Q: The target is an H-T-H containing protein from Campylobacterales.

Target sequence: MKQKRTKRDMAYYLDIDVSTLYNWRKYKPNLYRIVMLGFKFDEVIETQKRLSDELEGTEQEIRQEIEEYGCKKEV

Starting minibinder: SEREREIRREIKKLAIKHKSESKKIAKLGKKQGSPRNLKIAKLSAKGADLAVDIANDVDNGESLEVLLAKILAAIKLQKEVLSQ

Computed backbone of the complex, before any changes:
Amino acid sequence: MKQKRTKRDMAYYLDIDVSTLYNWRKYKPNLYRIVMLGFKFDEVIETQKRLSDELEGTEQEIRQEIEEYGCKKEV
Amino acid sequence: SEREREIRREIKKLAIKHKSESKKIAKLGKKQGSPRNLKIAKLSAKGADLAVDIANDVDNGESLEVLLAKILAAIKLQKEVLSQ
Repeated sequence: MKQKRTKRDMAYYLDIDVSTLYNWRKYKPNLYRIVMLGFKFDEVIETQKRLSDELEGTEQEIRQEIEEYGCKKEV
Repeated sequence: SEREREIRREIKKLAIKHKSESKKIAKLGKKQGSPRNLKIAKLSAKGADLAVDIANDVDNGESLEVLLAKILAAIKLQKEVLSQ
């Protein structure tokens, strides 16, 4: 299930009221942009952590396949 | 073997996912522009290039030993990205 961080979630993380975040969007757009890029960056890093786990799983499958070949090769 | 063919398909699928995600990180890191995020962007660009190499190696029929070595290099780069 896909879960997207809401503006309330972001405000909670930043320890501010959600109204402060909306105020930044309207009156401090450069600050708002930087904050939103930070949250987007964190989202993409979380995806990369999951892909890293998949790479490690695939590494183990490859090692197992190579080991099984090697064991069968000589006797 | 059928298992080896499955592993090769999975490697290519993961390589394509890694290329896509590494390019996103590289773009976002450059936009954010801090020294930390610029470093992450450089590492992720290298990760995307390595992912392309892995996918090409699968298409070219490279040995599992060659693919493993490149997968280990990809894991090392990913750990470096995540440690920033």

A: Every structure and outcome here is a computed prediction, not a laboratory measurement.

Q: How should a candidate with I7V, I75V and Q78R rank against its parent, the starting design?

A: Far below it, with no reliable pose predicted. In the parent, binder Ile7 lies against target Glu61 and Glu65, binder Ile75 against target Leu55, Glu56 and Glu59, and binder Gln78 hydrogen-bonds to target Gln48. The valines are shorter and arginine adds bulk and charge, but their effects cannot be separated.

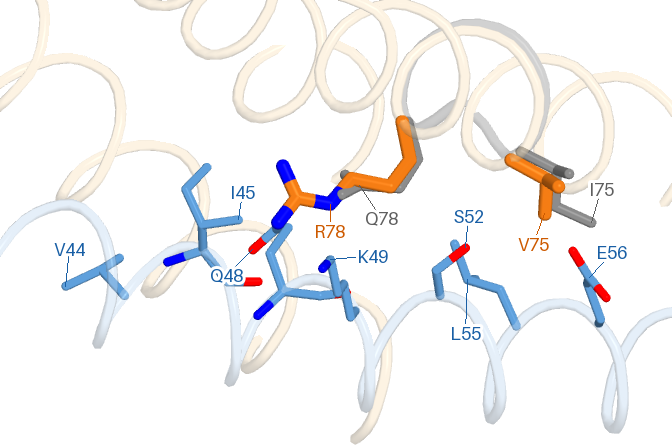
Q78R and I75V, laid onto the parent's pose near target Gln48, Ser52 and Leu55, with old side chains gray, new ones orange and target residues blue. Each close-up shows one of several predicted models, with close polar atoms joined by dashes; a bond that most other predictions lack is treated as absent in the text.

Q: True or false: a candidate with I7T and L68V binds about as well as the parent.

A: False; it is predicted to bind far worse and has no dependable pose. Binder Leu68, on helix 3, normally nestles against target Glu59, Ile62 and Arg63. Valine may not reach them, while threonine makes binder position 7 smaller and more polar.

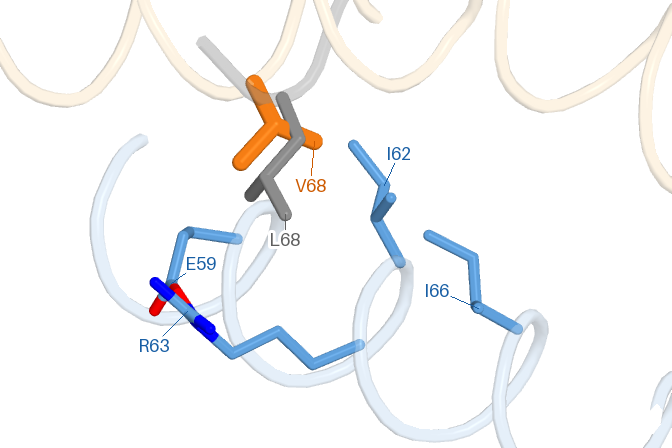
L68V beside target Glu59, Ile62, Arg63 and Ile66.

Q: Do E10R, G29Q and I40P together reduce affinity?

A: Yes, predicted affinity falls. Binder Arg10 turns a like-charge encounter with target Glu61 into a salt bridge. However, binder Gly29 grazed target Phe41 and binder Ile40 rested on it, and neither replacement keeps a stable contact. Proline may also distort helix 2, outweighing the new charge pair.

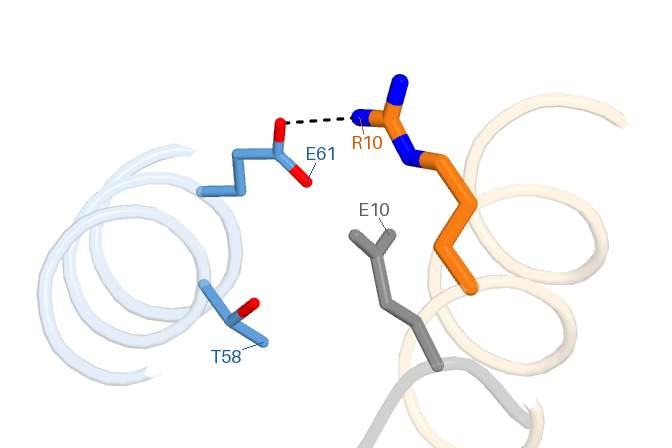
E10R near target Thr58 and Glu61.

Q: What do H18R, E65L and I71R do to complex formation?

A: It is predicted to be strongly disfavoured, with no trustworthy pose. In the parent, binder His18 hydrogen-bonds to target Gln48 and the Leu51 backbone, binder Glu65 touches target Ile66, and binder Ile71 touches target Glu59. Long, charged arginines may fit poorly near the target's leucines.

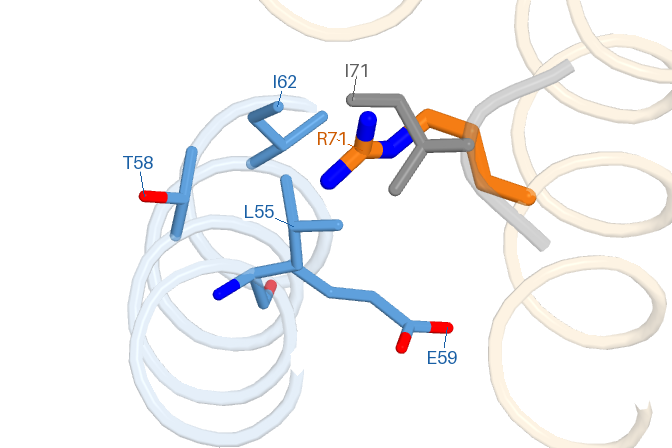
I71R among target Leu55, Thr58, Glu59 and Ile62.

Q: Where does a candidate with E10D and L64V rank?

A: Below the parent in predicted binding. Binder Asp10 still faces the like charge of target Glu61. Binder Leu64 covered target Glu65 and Ile66, whereas valine reaches only Ile66. Thinner packing is a plausible cause, though neither mutation is isolated.

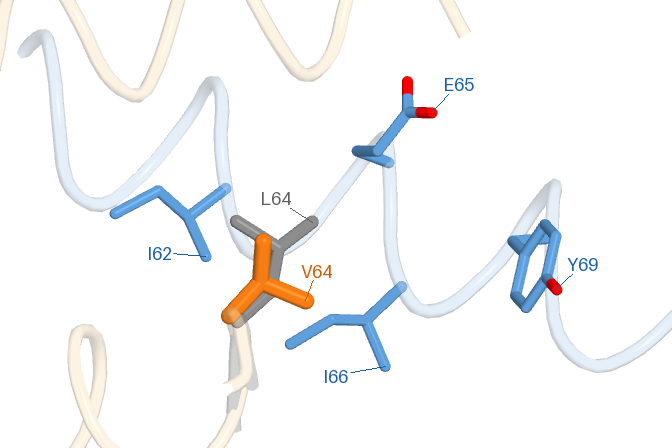
L64V near target Ile62, Glu65 and Ile66.

Q: Is it true that S22L, L64K and L72A leave binding about equal?

A: No; modelled binding is far worse, and no pose is convincing. Leucine cannot make binder Ser22's hydrogen bond to target Gln48, lysine brings charge toward target Ile66, and alanine removes most of the side chain that met target Glu59. Any of these could contribute.

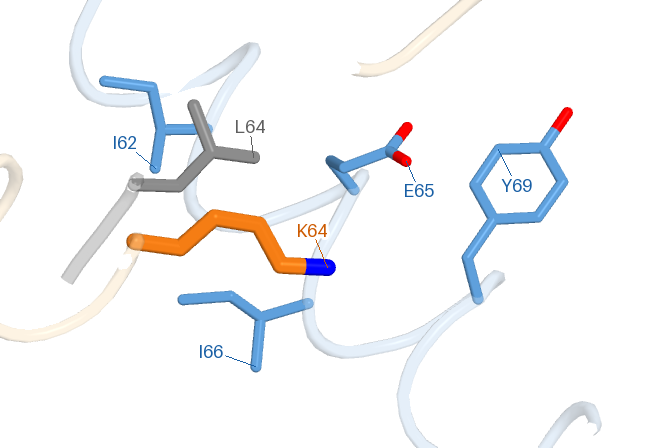
L64K near target Ile62, Glu65 and Ile66.

Q: Do I25T and I71V lower affinity?

A: No, computed affinity seems steady, and the parent stays. Binder Ile25 spanned target Phe41, Val44, Ile45 and Gln48; threonine keeps Val44 and hydrogen-bonds to Gln48. Binder Val71 retains target Glu59 and adds Ile62. The gains may offset the lost packing.

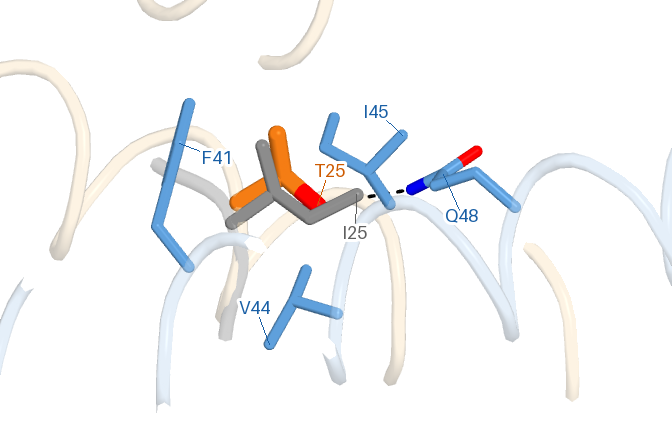
I25T beside target Phe41, Val44, Ile45 and Gln48.

Q: What is the effect of I75V alone on complex formation?

A: It is predicted to be essentially unaffected. Binder Val75 keeps target Glu56 but gives up Leu55 and Glu59, and the pose shifts, bringing binder His18 and Glu21 against target Gln48. This suggests that the first candidate's failure needed I7V, Q78R or both.

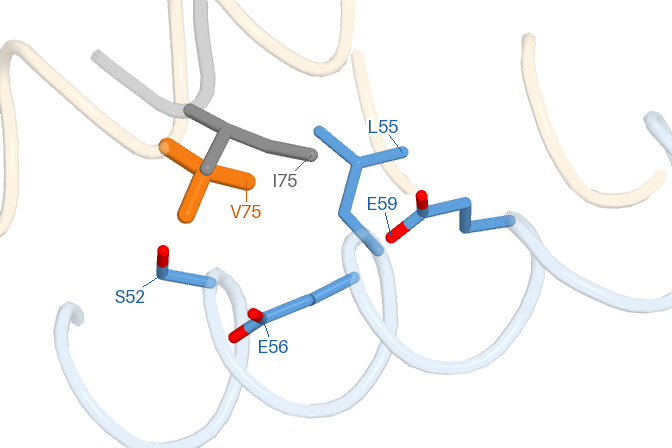
I75V near target Leu55, Glu56 and Glu59.

Q: How does H18S rank against the parent?

A: Level with it in the prediction. Binder His18 made hydrogen bonds and lay against target Leu51 and Leu55, while serine only brushes Gln48 and Leu51. The contacts do not explain why this costs so little.

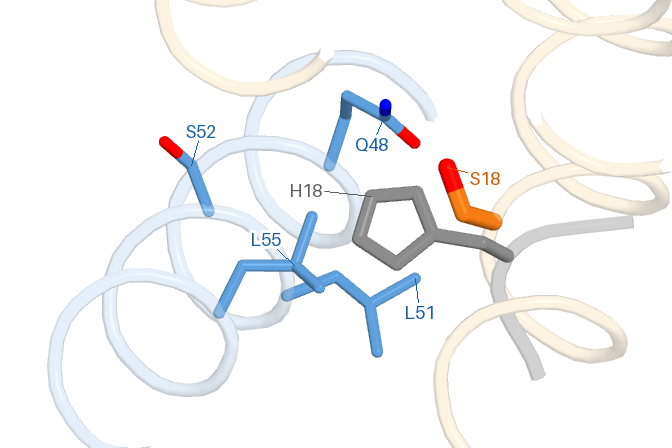
H18S near target Gln48, Leu51 and Leu55.

Q: True or false: L14A, L68V and I71F together match the parent.

A: False; the candidate is expected to bind far worse and finds no credible pose. Binder Leu14 lay against target Glu54 and Leu55, which alanine may not reach. Binder position 68 is shortened again, and phenylalanine at 71 could crowd the area around target Glu59.

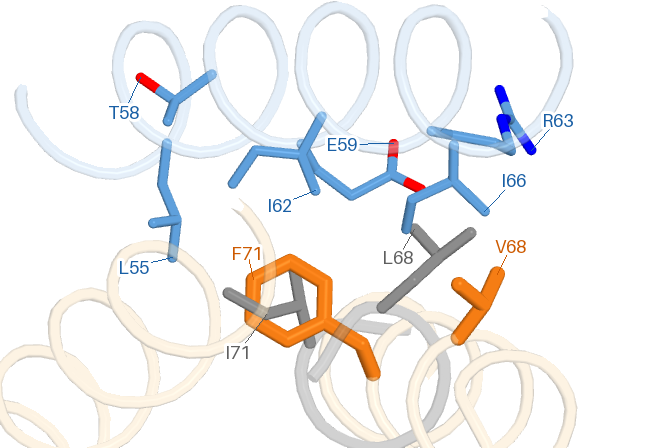
L68V and I71F near target Leu55, Glu59, Ile62 and Arg63.

Q: Do I11K and L68I reduce affinity?

A: Yes, predicted affinity drops sharply, with no reliable pose. Binder Ile11 and Leu68 both pack against target Ile62. Lysine would put a charge on that nonpolar contact, and isoleucine branches closer to the backbone than leucine, so either could spoil the fit.

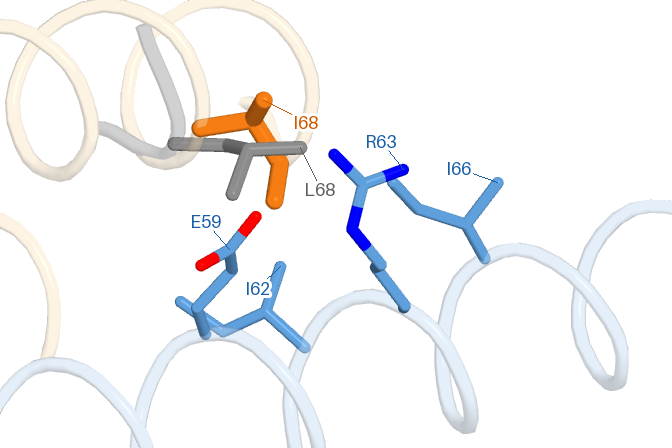
L68I beside target Glu59, Ile62, Arg63 and Ile66.

Q: What does Q78M do to complex formation?

A: The prediction leaves it about unchanged. Binder Met78 gives up glutamine's hydrogen bond to target Gln48, but extends its packing from Gln48 and Ser52 to Leu51 and Leu55. Nonpolar contact appears to compensate for the polar one.

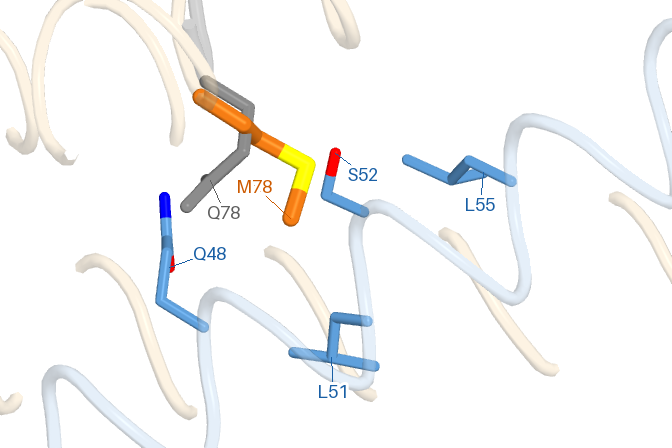
Q78M among target Gln48, Leu51, Ser52 and Leu55.

Q: Where do L68K and V81W place a candidate?

A: Far below the parent, without a dependable predicted pose. Binder Val81 had no lasting target contact, whereas binder Leu68 sat against target Ile62. Burying lysine there is probably costly, although the bulky tryptophan could also interfere.

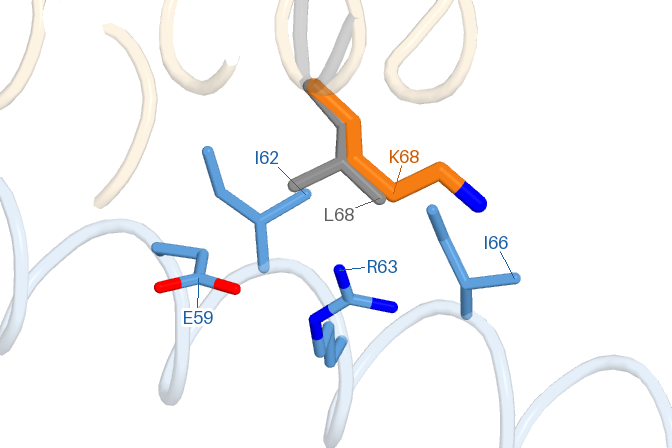
L68K, laid onto the parent's pose near target Glu59, Ile62 and Arg63.

Q: Is it true that a candidate with E21D, A74Q and Q78E binds about like the parent?

A: No; it is predicted to bind better and becomes the parent. Binder Asp21 keeps the packing on target Thr47 and Leu51 and adds hydrogen bonds to Gln48. Binder Gln74 rests on target Leu55, which alanine hardly reached. At binder position 78, the hydrogen bond moves from target Gln48 to Ser52. Binder Ser22 loses its bond to Gln48, but the overall fit seems improved, with no single mutation clearly responsible.

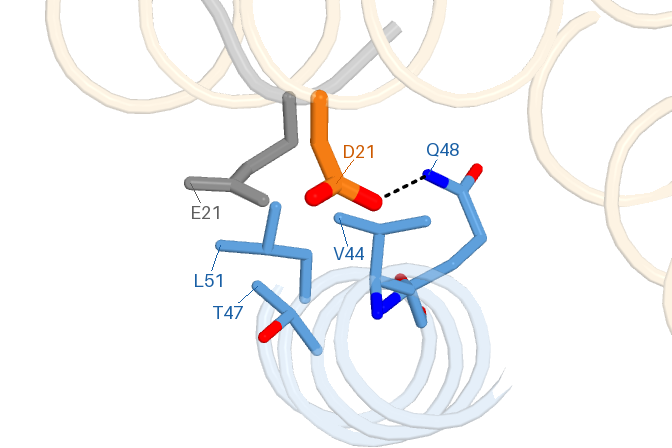
E21D near target Thr47, Gln48 and Leu51.

Q: Does E4Q reduce this new parent's affinity?

A: Yes, modelled affinity decreases. Binder Gln4 replaces a like-charge encounter with target Glu65 by a hydrogen bond and packing, which looks helpful locally. Further along helix 1, however, binder Leu14 loses target Thr58, binder His18 loses target Leu55, and binder Asp21 loses a hydrogen bond to target Gln48. Those losses may outweigh the gain.

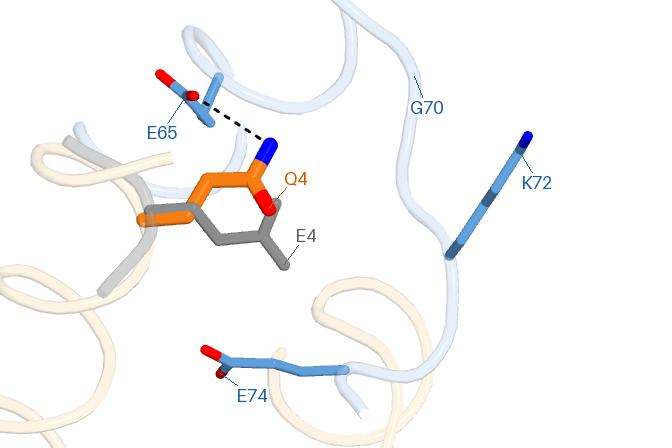
E4Q near target Glu65.

Q: What do D21I and L72V do to complex formation?

A: It is predicted to be favoured, and both mutations carry forward. Binder Ile21 trades aspartate's hydrogen bonds for broader packing across target Val44, Thr47, Gln48 and Leu51, a surface that plausibly suits a hydrophobic side chain. Binder Val72 touches target Glu59 as leucine did. The contacts point to position 21, but the pair is not separated.

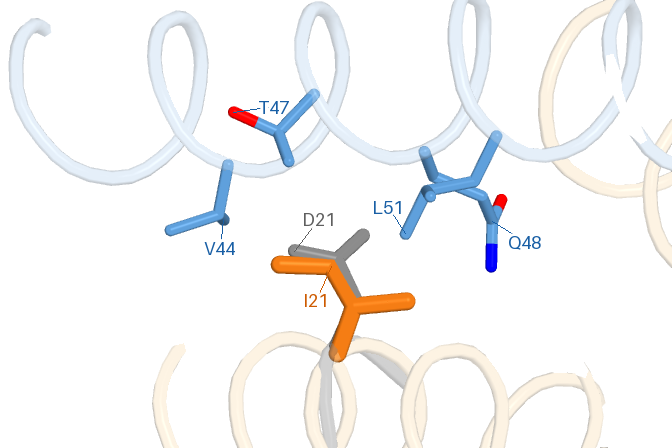
D21I among target Val44, Thr47, Gln48 and Leu51.

Q: How does a candidate with L28A and Q74I rank?

A: Far below the parent in predicted binding. Binder Leu28 covered target Lys40, Phe41 and Val44, and alanine retains only Phe41. Binder Ile74 scarcely reaches target Leu55, where glutamine packed. Both mutations thin the interface, so either may be responsible.

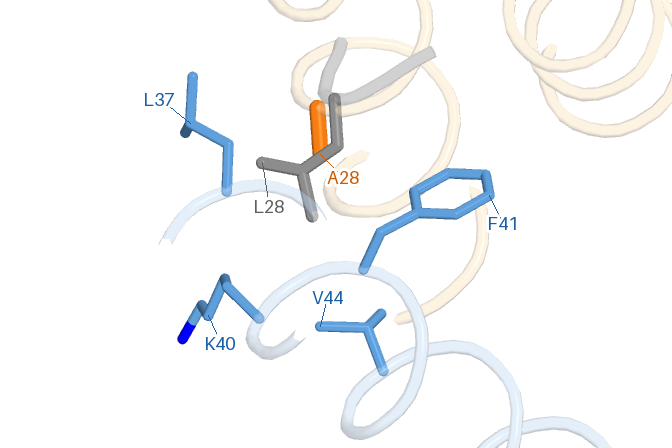
L28A near target Lys40, Phe41 and Val44.

Q: True or false: Q32L binds about as well as the parent.

A: False; it is predicted to bind better and is kept. Binder Gln32, on helix 1, touched only target Leu37, while leucine also covers Gly38 and Phe41. The gain belongs to this mutation, probably because a hydrophobic side chain matches that nonpolar patch.

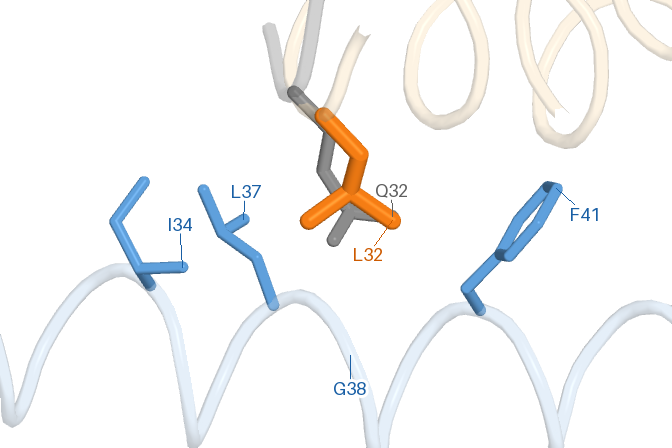
Q32L beside target Leu37, Gly38 and Phe41.

Q: Which design is best overall?

A: The Q32L candidate, which differs from the start by E21I, Q32L, L72V, A74Q and Q78E. It is predicted to bind far better than the starting design, with a confidently modelled interface.

Final sequence: SEREREIRREIKKLAIKHKSISKKIAKLGKKLGSPRNLKIAKLSAKGADLAVDIANDVDNGESLEVLLAKIVAQIKLEKEVLSQ

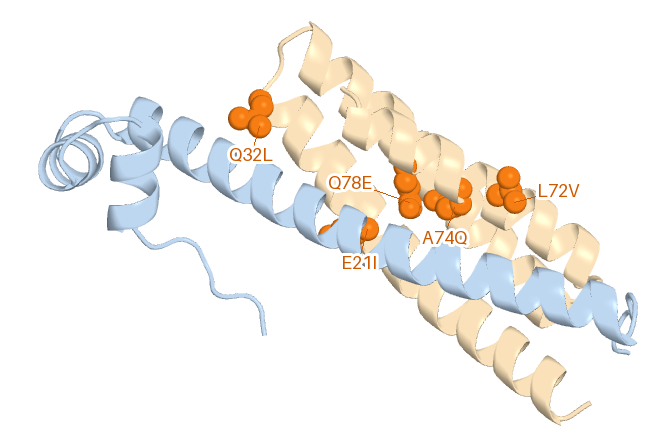
The final complex, with the target pale blue, the binder pale orange and the side chains that differ from the start as orange spheres.

Q: What does this target want from a binder?

A: The predictions favour hydrophobic coverage along the target's helical face. Binder Ile21, Leu28 and Leu32 cover the stretch from target Leu37 to Leu51, with Leu32 the clearest single gain. Further along, they favour keeping binder Ile7, Ile11, Leu14, Leu64 and Leu68 against the region from target Glu54 to Ile66. Every candidate that changes Leu68 fares far worse, though always with other mutations present.

Polar partners complete the modelled interface: binder Gln74 rests on target Leu55, binder Glu78 hydrogen-bonds to target Ser52, and binder Arg3 and Lys79 pair with target glutamates. Binder positions 18 and 75 tolerate serine and valine respectively, and 78 accepts methionine.

The predictions argue against shortening the main packing leucines, placing lysine against target Ile62, or putting proline in helix 2. They also give no reward for simply removing like charges, since the candidates that do so at binder positions 4 and 10 both fare worse.